# Designing a nanobody against archaeal Gar1

The target is Gar1, an archaeal component of the H/ACA RNA-protein complex.

Target sequence: MLYLSSQFKKSSHLKLKNWIRLNLAYLGLSKKHAIFRARRWEKSLERIFKKTLYTEKYEEIGKIHDIFGPVKMPFISVKVQNEDFDPHGKFYAKLT

Starting nanobody (both chains are numbered sequentially): QVQLVESGGGLAQAGGSLRLSCAASGRTDGIIMNAWFRQPPGKEREFVAAGFFRLGITYYADSVKGRFTISRDNAKNTVYLQMNSLKPEDTAVYYCAAWDPERPGRFGRFSYWGQGTQVTVSS

Predicted complex (target, then binder):
């Protein structure tokens, strides 16, 4: 029990390191895809392709389906699992 | 399958206007976003404008904001780029593009592309 609690705290830090915080603006829902615009983008963020997107409250939104449009501020489509997510705040992609 | 064909390019003087058209044919009902890109001489292709017309959202590159307008005529299945206050820097091959969530894309790439139309703006 104590080991699990201690390991869980360390795992929480490691799990946060396996997550990428994304600066996204939600644009709307079309054909079961949630459309976002990335306000800040760098090439290393391409690793989120096909990963799962979450709200800051760790609610699963869906799988990142495509990254398209302008190179510096692309659009990101997410095939939704949950249409009732909070569209405000921060978003996270789980890398694992 | 979707085919996109641009038209309306040509020669314009600085300060002038041109209207580009992007006629779409085939199975276009899956398209949820249309865009314009351009490739200036000796430069990489760059984003110009995008429209999610069912969402009522448009987006423009800073270099064209206030001068260019993307629009769509659903009856003609055609997307337009109205280019006003043209500058020599707007000289490029202009491409229309479309994105369909059911056709896999790649980063910075769209599902469908037109062949391009040349726009030349003289000073």
């Amino acid at each position: 029990m104590l080991y699990l609690s201690s390991q869980f705290k360390k795992s929480s830090h490691l799990k946060l390191k396996n997550w990428i915080r994304l600066n996204l603006a939600y644009l709307g829902l079309s054909k079961k895809h949630a459309i976002f615009r990335a306000r800040r983008w760098e090439k290393s963020l391409e690793r989120i392709f096909k990963k799962t997107l979450y709200t800051e409250k760790y609610e699963e939104i869906g799988k990142i389906h495509d990254i398209f449009g302008p190179v510096k501020m692309p659009f990101i489509s997410v095939k939704v699992q949950n249409e009732d997510f909070d569209p405000h705040g921060k978003f996270y992609a789980k890398l694992t | 399958q979707v085919q996109l064909v641009e038209s309306g390019g040509g020669l314009a003087q600085a300060g002038g206007s041109l209207r580009l058209s992007c006629a779409a044919s085939g199975r276009t009902d899956g398209i949820i976003m249309n865009a314009w890109f351009r490739q200036p001489p000796g430069k990489e292709r760059e984003f110009v404008a995008a429209g999610f017309f069912r969402l009522g959202i448009t987006y423009y590159a800073d270099s064209v904001k206030g001068r260019f307008t993307i629009s769509r005529d659903n009856a003609k299945n055609t997307v337009y780029l109205q280019m006003n206050s043209l500058k020599p820097e707007d000289t490029a091959v202009y491409y229309c593009a479309a994105w369909d969530p059911e056709r896999p894309g790649r980063f910075g790439r769209f599902s469908y592309w037109g062949q391009g139309t040349q726009v030349t703006v003289s000073s």

Every structure and effect on binding here is a computed prediction, presumably a reasonable guess, and none has been measured.

## The CDR1 and CDR3 loops

The first mutant swaps G to A at position 30 in CDR1, where the glycine has no lasting contact with Gar1. By the score, it is level with the starting design, which we keep. The alanine only grazes target K31, probably too lightly to matter.

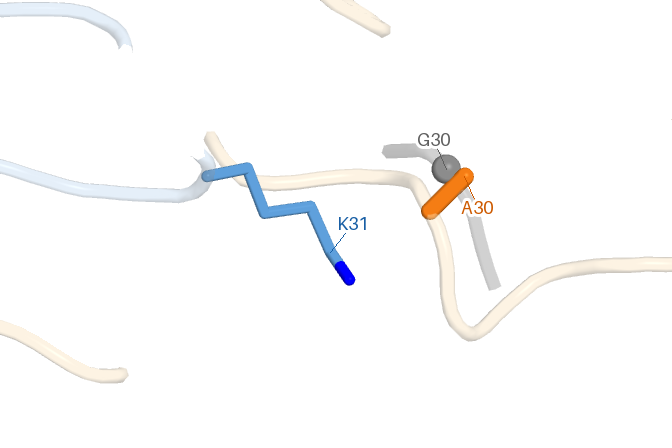
G to A at position 30 near target K31, with the old side chain in gray, the new one in orange and the target in blue. The close-ups each come from a single predicted structure, whose polar contacts are dashed; the text follows the consensus of the predictions, so the two can differ.

Next come G to S at position 30, W to Y at 99 and F to I at 107. In CDR3, W99 hydrogen-bonds to target D66 and rests against D66, F68 and S77, while F107 touches target E46 and I67.

This mutant is superior by the score and becomes the best design so far. Y99 keeps the tryptophan's contacts and adds a hydrogen bond to target S77, I107 lies against target E46 and F49, and S30 makes no steady contact. The extra bond may help, though the swaps share the credit.

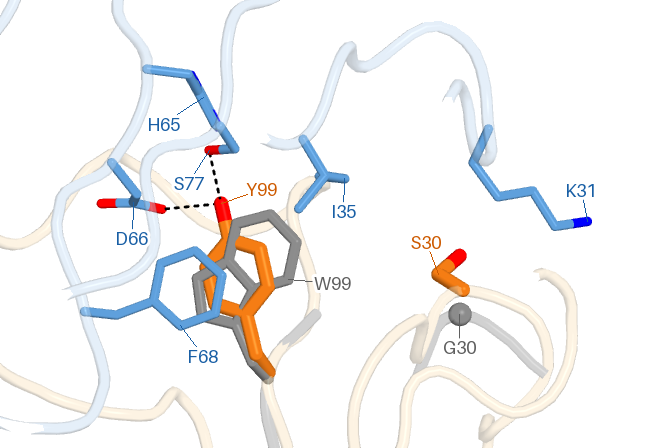
W to Y at position 99 and G to S at 30, with target K31, D66, F68 and S77.

## The patch around target F68 and F75

This mutant swaps F to Y at position 52, Y to Q at 59 and Y to F at 99. In CDR2, F52 nestles against target I35, F68 and F75, and Y59 against L27, R37 and F75. Y99 hydrogen-bonds to target D66 and S77.

It is far inferior by the score, and the model cannot place it reliably on Gar1. Plausible costs include losing the hydroxyl at 99 and pushing one into the greasy patch beside 52.

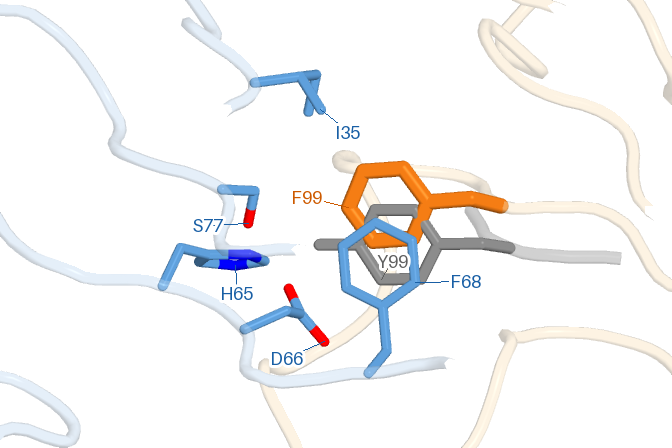
Y to F at position 99, with target D66, F68 and S77.

Now we try F to I at position 52, G to D at 105 and R to L at 106. F52 covers the hydrophobic patch, G105 brushes target F49, K50, H65 and D66, and R106 has a backbone hydrogen bond to target D66.

The score ranks this mutant far inferior, with no trustworthy complex to inspect. Isoleucine may not replace a flat ring, and the new aspartate could repel target D66.

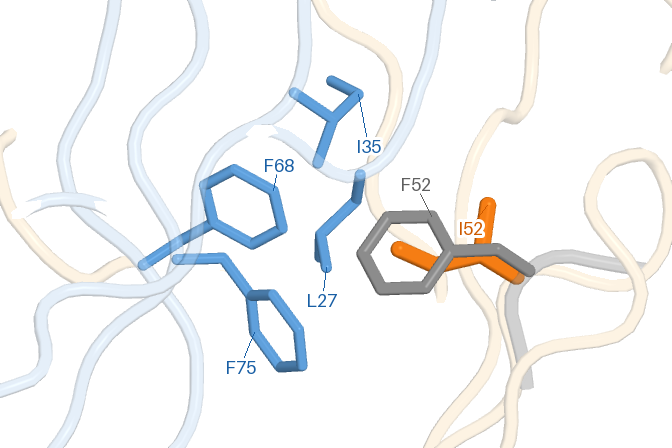
F to I at position 52, with target L27, I35, F68 and F75.

Another mutant combines F to A at position 52, Y to M at 59 and F to G at 110. The first two rings both touch target F75, and F110 sits on target F68 and G69.

The result is far inferior by the score, and its placement is uncertain. Removing three aromatic rings probably strips away too much hydrophobic contact.

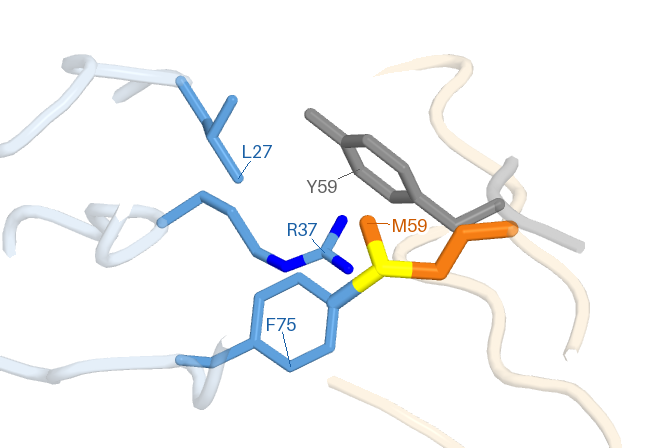
Y to M at position 59, with target L27, R37 and F75.

## Around target D66 and K31

The next swap is G to R at position 105, where the glycine only skims target D66 and its surroundings. The score is essentially unchanged, so the best design so far stands. R105 forms a salt bridge with target D66, but binder R106 loses its backbone bond to that residue, and the two effects may cancel.

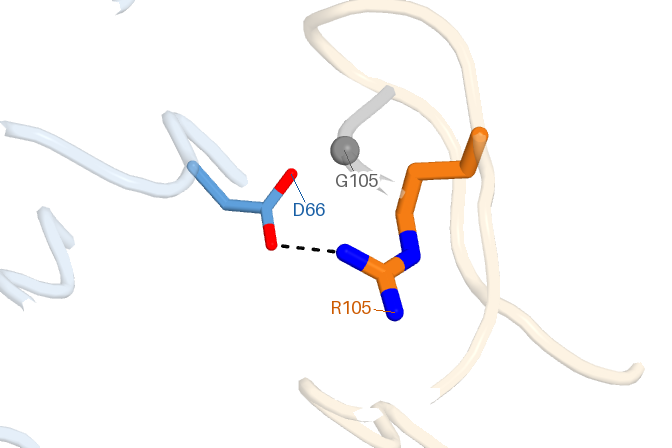
G to R at position 105 beside target D66, with the old binder laid onto the new pose.

We then swap Y to R at position 59, Y to G at 99 and I to L at 107. Y59 touches target L27, R37 and F75; Y99 touches D66, F68 and S77; and I107 touches E46 and F49.

By the score this is far inferior, and no dependable binding pose emerges. Glycine discards both ring and hydroxyl at 99, while arginine at 59 may repel target R37. The leucine's part is unknown.

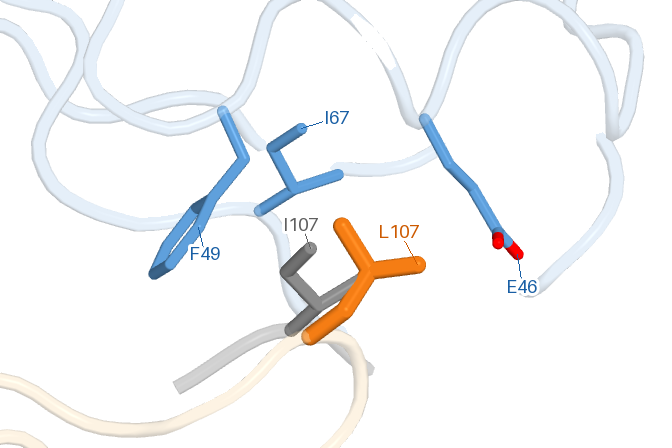
I to L at position 107, with target E46, F49 and I67.

In CDR2 comes R to D at position 54. The arginine lies close to target K31, which is also positive.

The mutant is superior by the score and takes over as the best design so far. D54 forms a salt bridge with target K31, so the likely gain is repulsion turned into attraction. Contacts shift elsewhere too: binder L55 reaches target I35, while binder I107 leaves target E46 and F49.

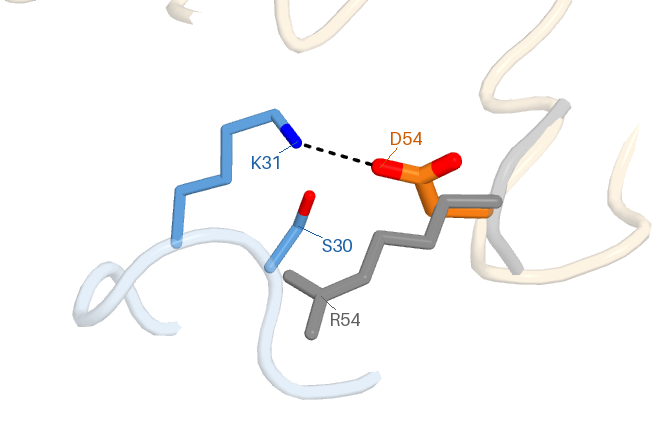
R to D at position 54, with target S30 and K31.

The following mutant carries M to L at position 33, I to M at 57 and P to S at 101. M33 touches target F68 and F75, and I57 touches target L27. P101 leans on target H33 and makes a backbone hydrogen bond to H65.

It proves far inferior by the score. The new side chains keep the same partners, but S101 lacks the backbone bond, and binder R109 loses a salt bridge to target D66. Proline may have been holding CDR3 in shape, though any of the swaps could contribute.

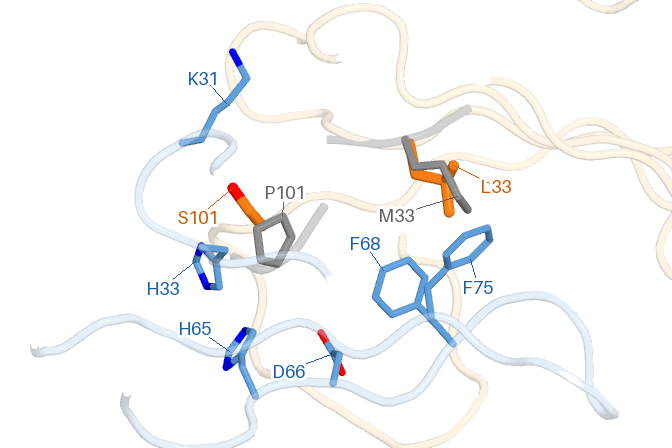
P to S at position 101 and M to L at 33, with target H33, H65, F68 and F75.

Back in CDR3, we swap G to K at position 105, where the glycine now has no steady partner. The score shows a tie, and we keep the glycine. K105 forms a salt bridge with target D66 as binder R109 loses its own, so one pairing seems simply to replace another.

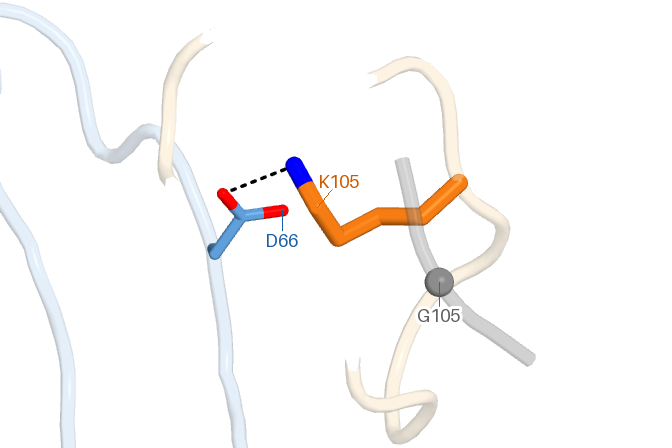
G to K at position 105, with target D66.

## Along the target strand from H65 to F68

Here the swaps are I to K at position 31 and Y to V at 99. Binder I31 grazes target K31, and Y99 bonds to target D66 and S77 while touching F68.

This pair is inferior by the score. V99 retains only the contact with target F68, and the new lysine still just brushes target K31. The lost hydrogen bonds are a likely cause, though adjacent positive charges may also hurt.

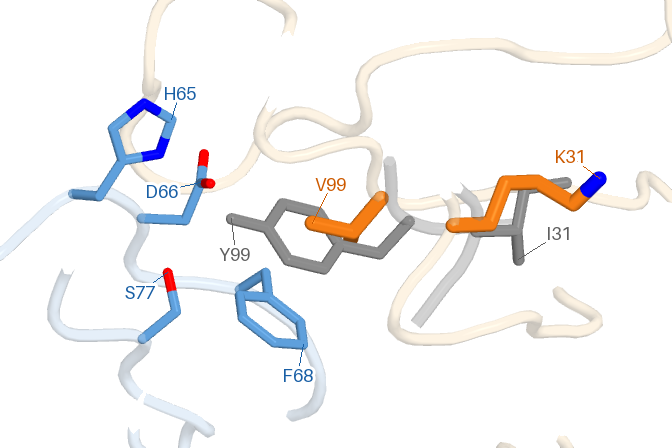
Y to V at position 99 and I to K at 31, with target D66, F68 and S77.

Next are S to G at position 30, I to L at 57 and R to Q at 109. S30 skims target K31, and I57 touches target L27. R109 lies along target F49, I67 and F68 and forms a salt bridge with D66.

The mutant scores about the same and is not carried forward. G30 and L57 keep their predecessors' contacts, while Q109 only grazes target F68. The arginine therefore looks dispensable, unless another swap masks its loss.

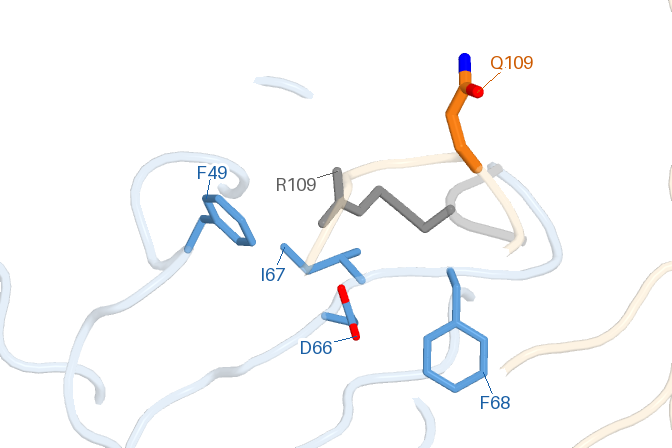
R to Q at position 109, with target F49, D66, I67 and F68.

Now we combine M to N at position 33, G to K at 105 and R to E at 109. M33 touches target F68 and F75, G105 has no steady contact, and R109 pairs with target D66.

The combination is superior by the score and is now the best design so far. K105 takes over the salt bridge, N33 keeps target F68, and E109 only brushes it. Binder I107 regains target E46 and F49. Lysine alone gave a tie, so it may help only once R109 stops competing for D66, though N33 could also contribute.

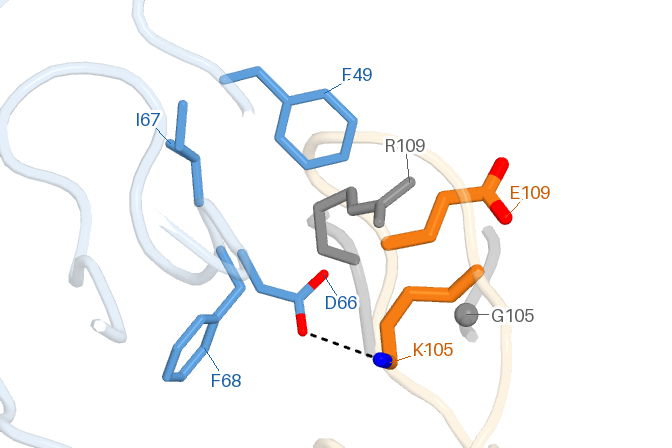
R to E at position 109 and G to K at 105, with target F49, D66, I67 and F68.

From there we try S to G at position 30, P to A at 104 and K to R at 105. S30 skims target K31, P104 has no lasting contact, and K105 holds the salt bridge to target D66.

By the score, the mutant is far inferior. G30 and A104 only graze Gar1, and R105 has no steady contact. Arginine at 105 reached target D66 earlier, so the missing proline may have loosened the loop.

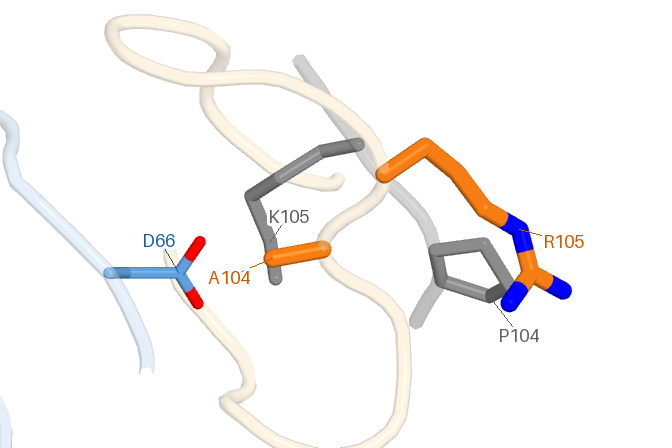
K to R at position 105 and P to A at 104, with target D66.

A single swap follows, Y to H at position 99, where tyrosine bonds to target D66 and S77 and rests on F68. Histidine is inferior by the score. It keeps the bond to D66 and the contact with F68 but loses S77, suggesting that the smaller ring cannot span all three.

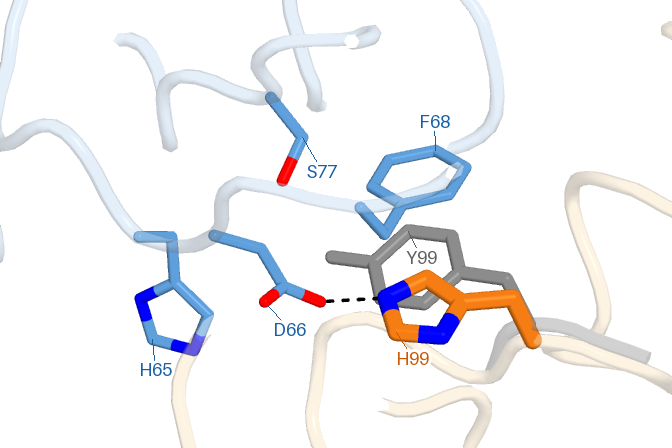
Y to H at position 99, with target D66, F68 and S77.

## Target L27 and the rim of the interface

This mutant swaps I to L at position 57 and R to V at 103. I57 touches target L27, and R103 has no steady partner.

It is superior by the score, and we keep both swaps. L57 still touches target L27, V103 makes no lasting contact, and binder F37 gains target G69, as it did in the earlier mutant with L57, which tied. These contacts do not explain the improvement.

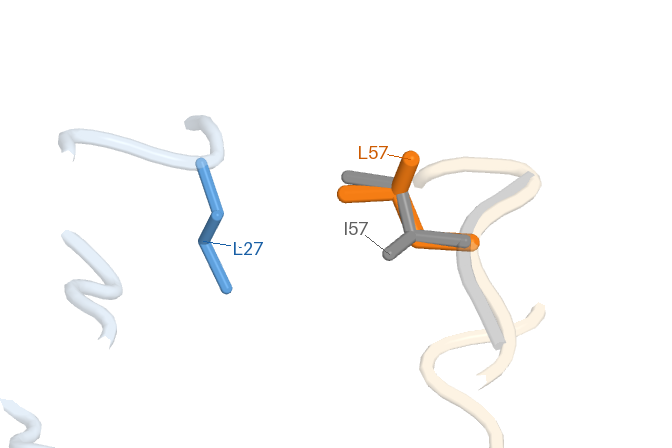
I to L at position 57, with target L27.

## What Gar1 wants from a binder

That last mutant is the best overall, far superior to the start by the score, with a confidently predicted interface.

Final sequence: QVQLVESGGGLAQAGGSLRLSCAASGRTDSIINNAWFRQPPGKEREFVAAGFFDLGLTYYADSVKGRFTISRDNAKNTVYLQMNSLKPEDTAVYYCAAYDPEVPKRIGEFSYWGQGTQVTVSS

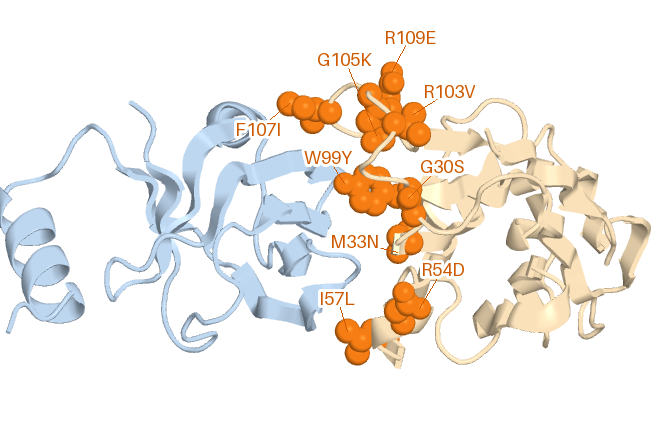
The final complex, with Gar1 in pale blue, the nanobody in pale orange and the side chains changed from the start as orange spheres.

The predictions favor aromatic cover for the patch around target F68 and F75, supplied by binder F52, Y59 and F110. Every mutant altering these rings is far inferior, although each carries several swaps. At 99 they favor tyrosine, which rests on target F68 while bonding to both D66 and S77.

They also favor complementary charges: aspartate at 54 facing target K31, and lysine at 105 facing target D66, the latter in a design that also has N33 and E109. Around this core, aliphatic side chains at 32, 55, 57 and 107 supply further packing, and the backbone of binder G108 bonds to target I67.

The changes to avoid, going by these predictions, are a positive charge at 54, a smaller side chain at 99 and, more tentatively, losing the CDR3 prolines at 101 and 104. An added salt bridge to target D66 brings no predicted gain when it merely displaces another bond.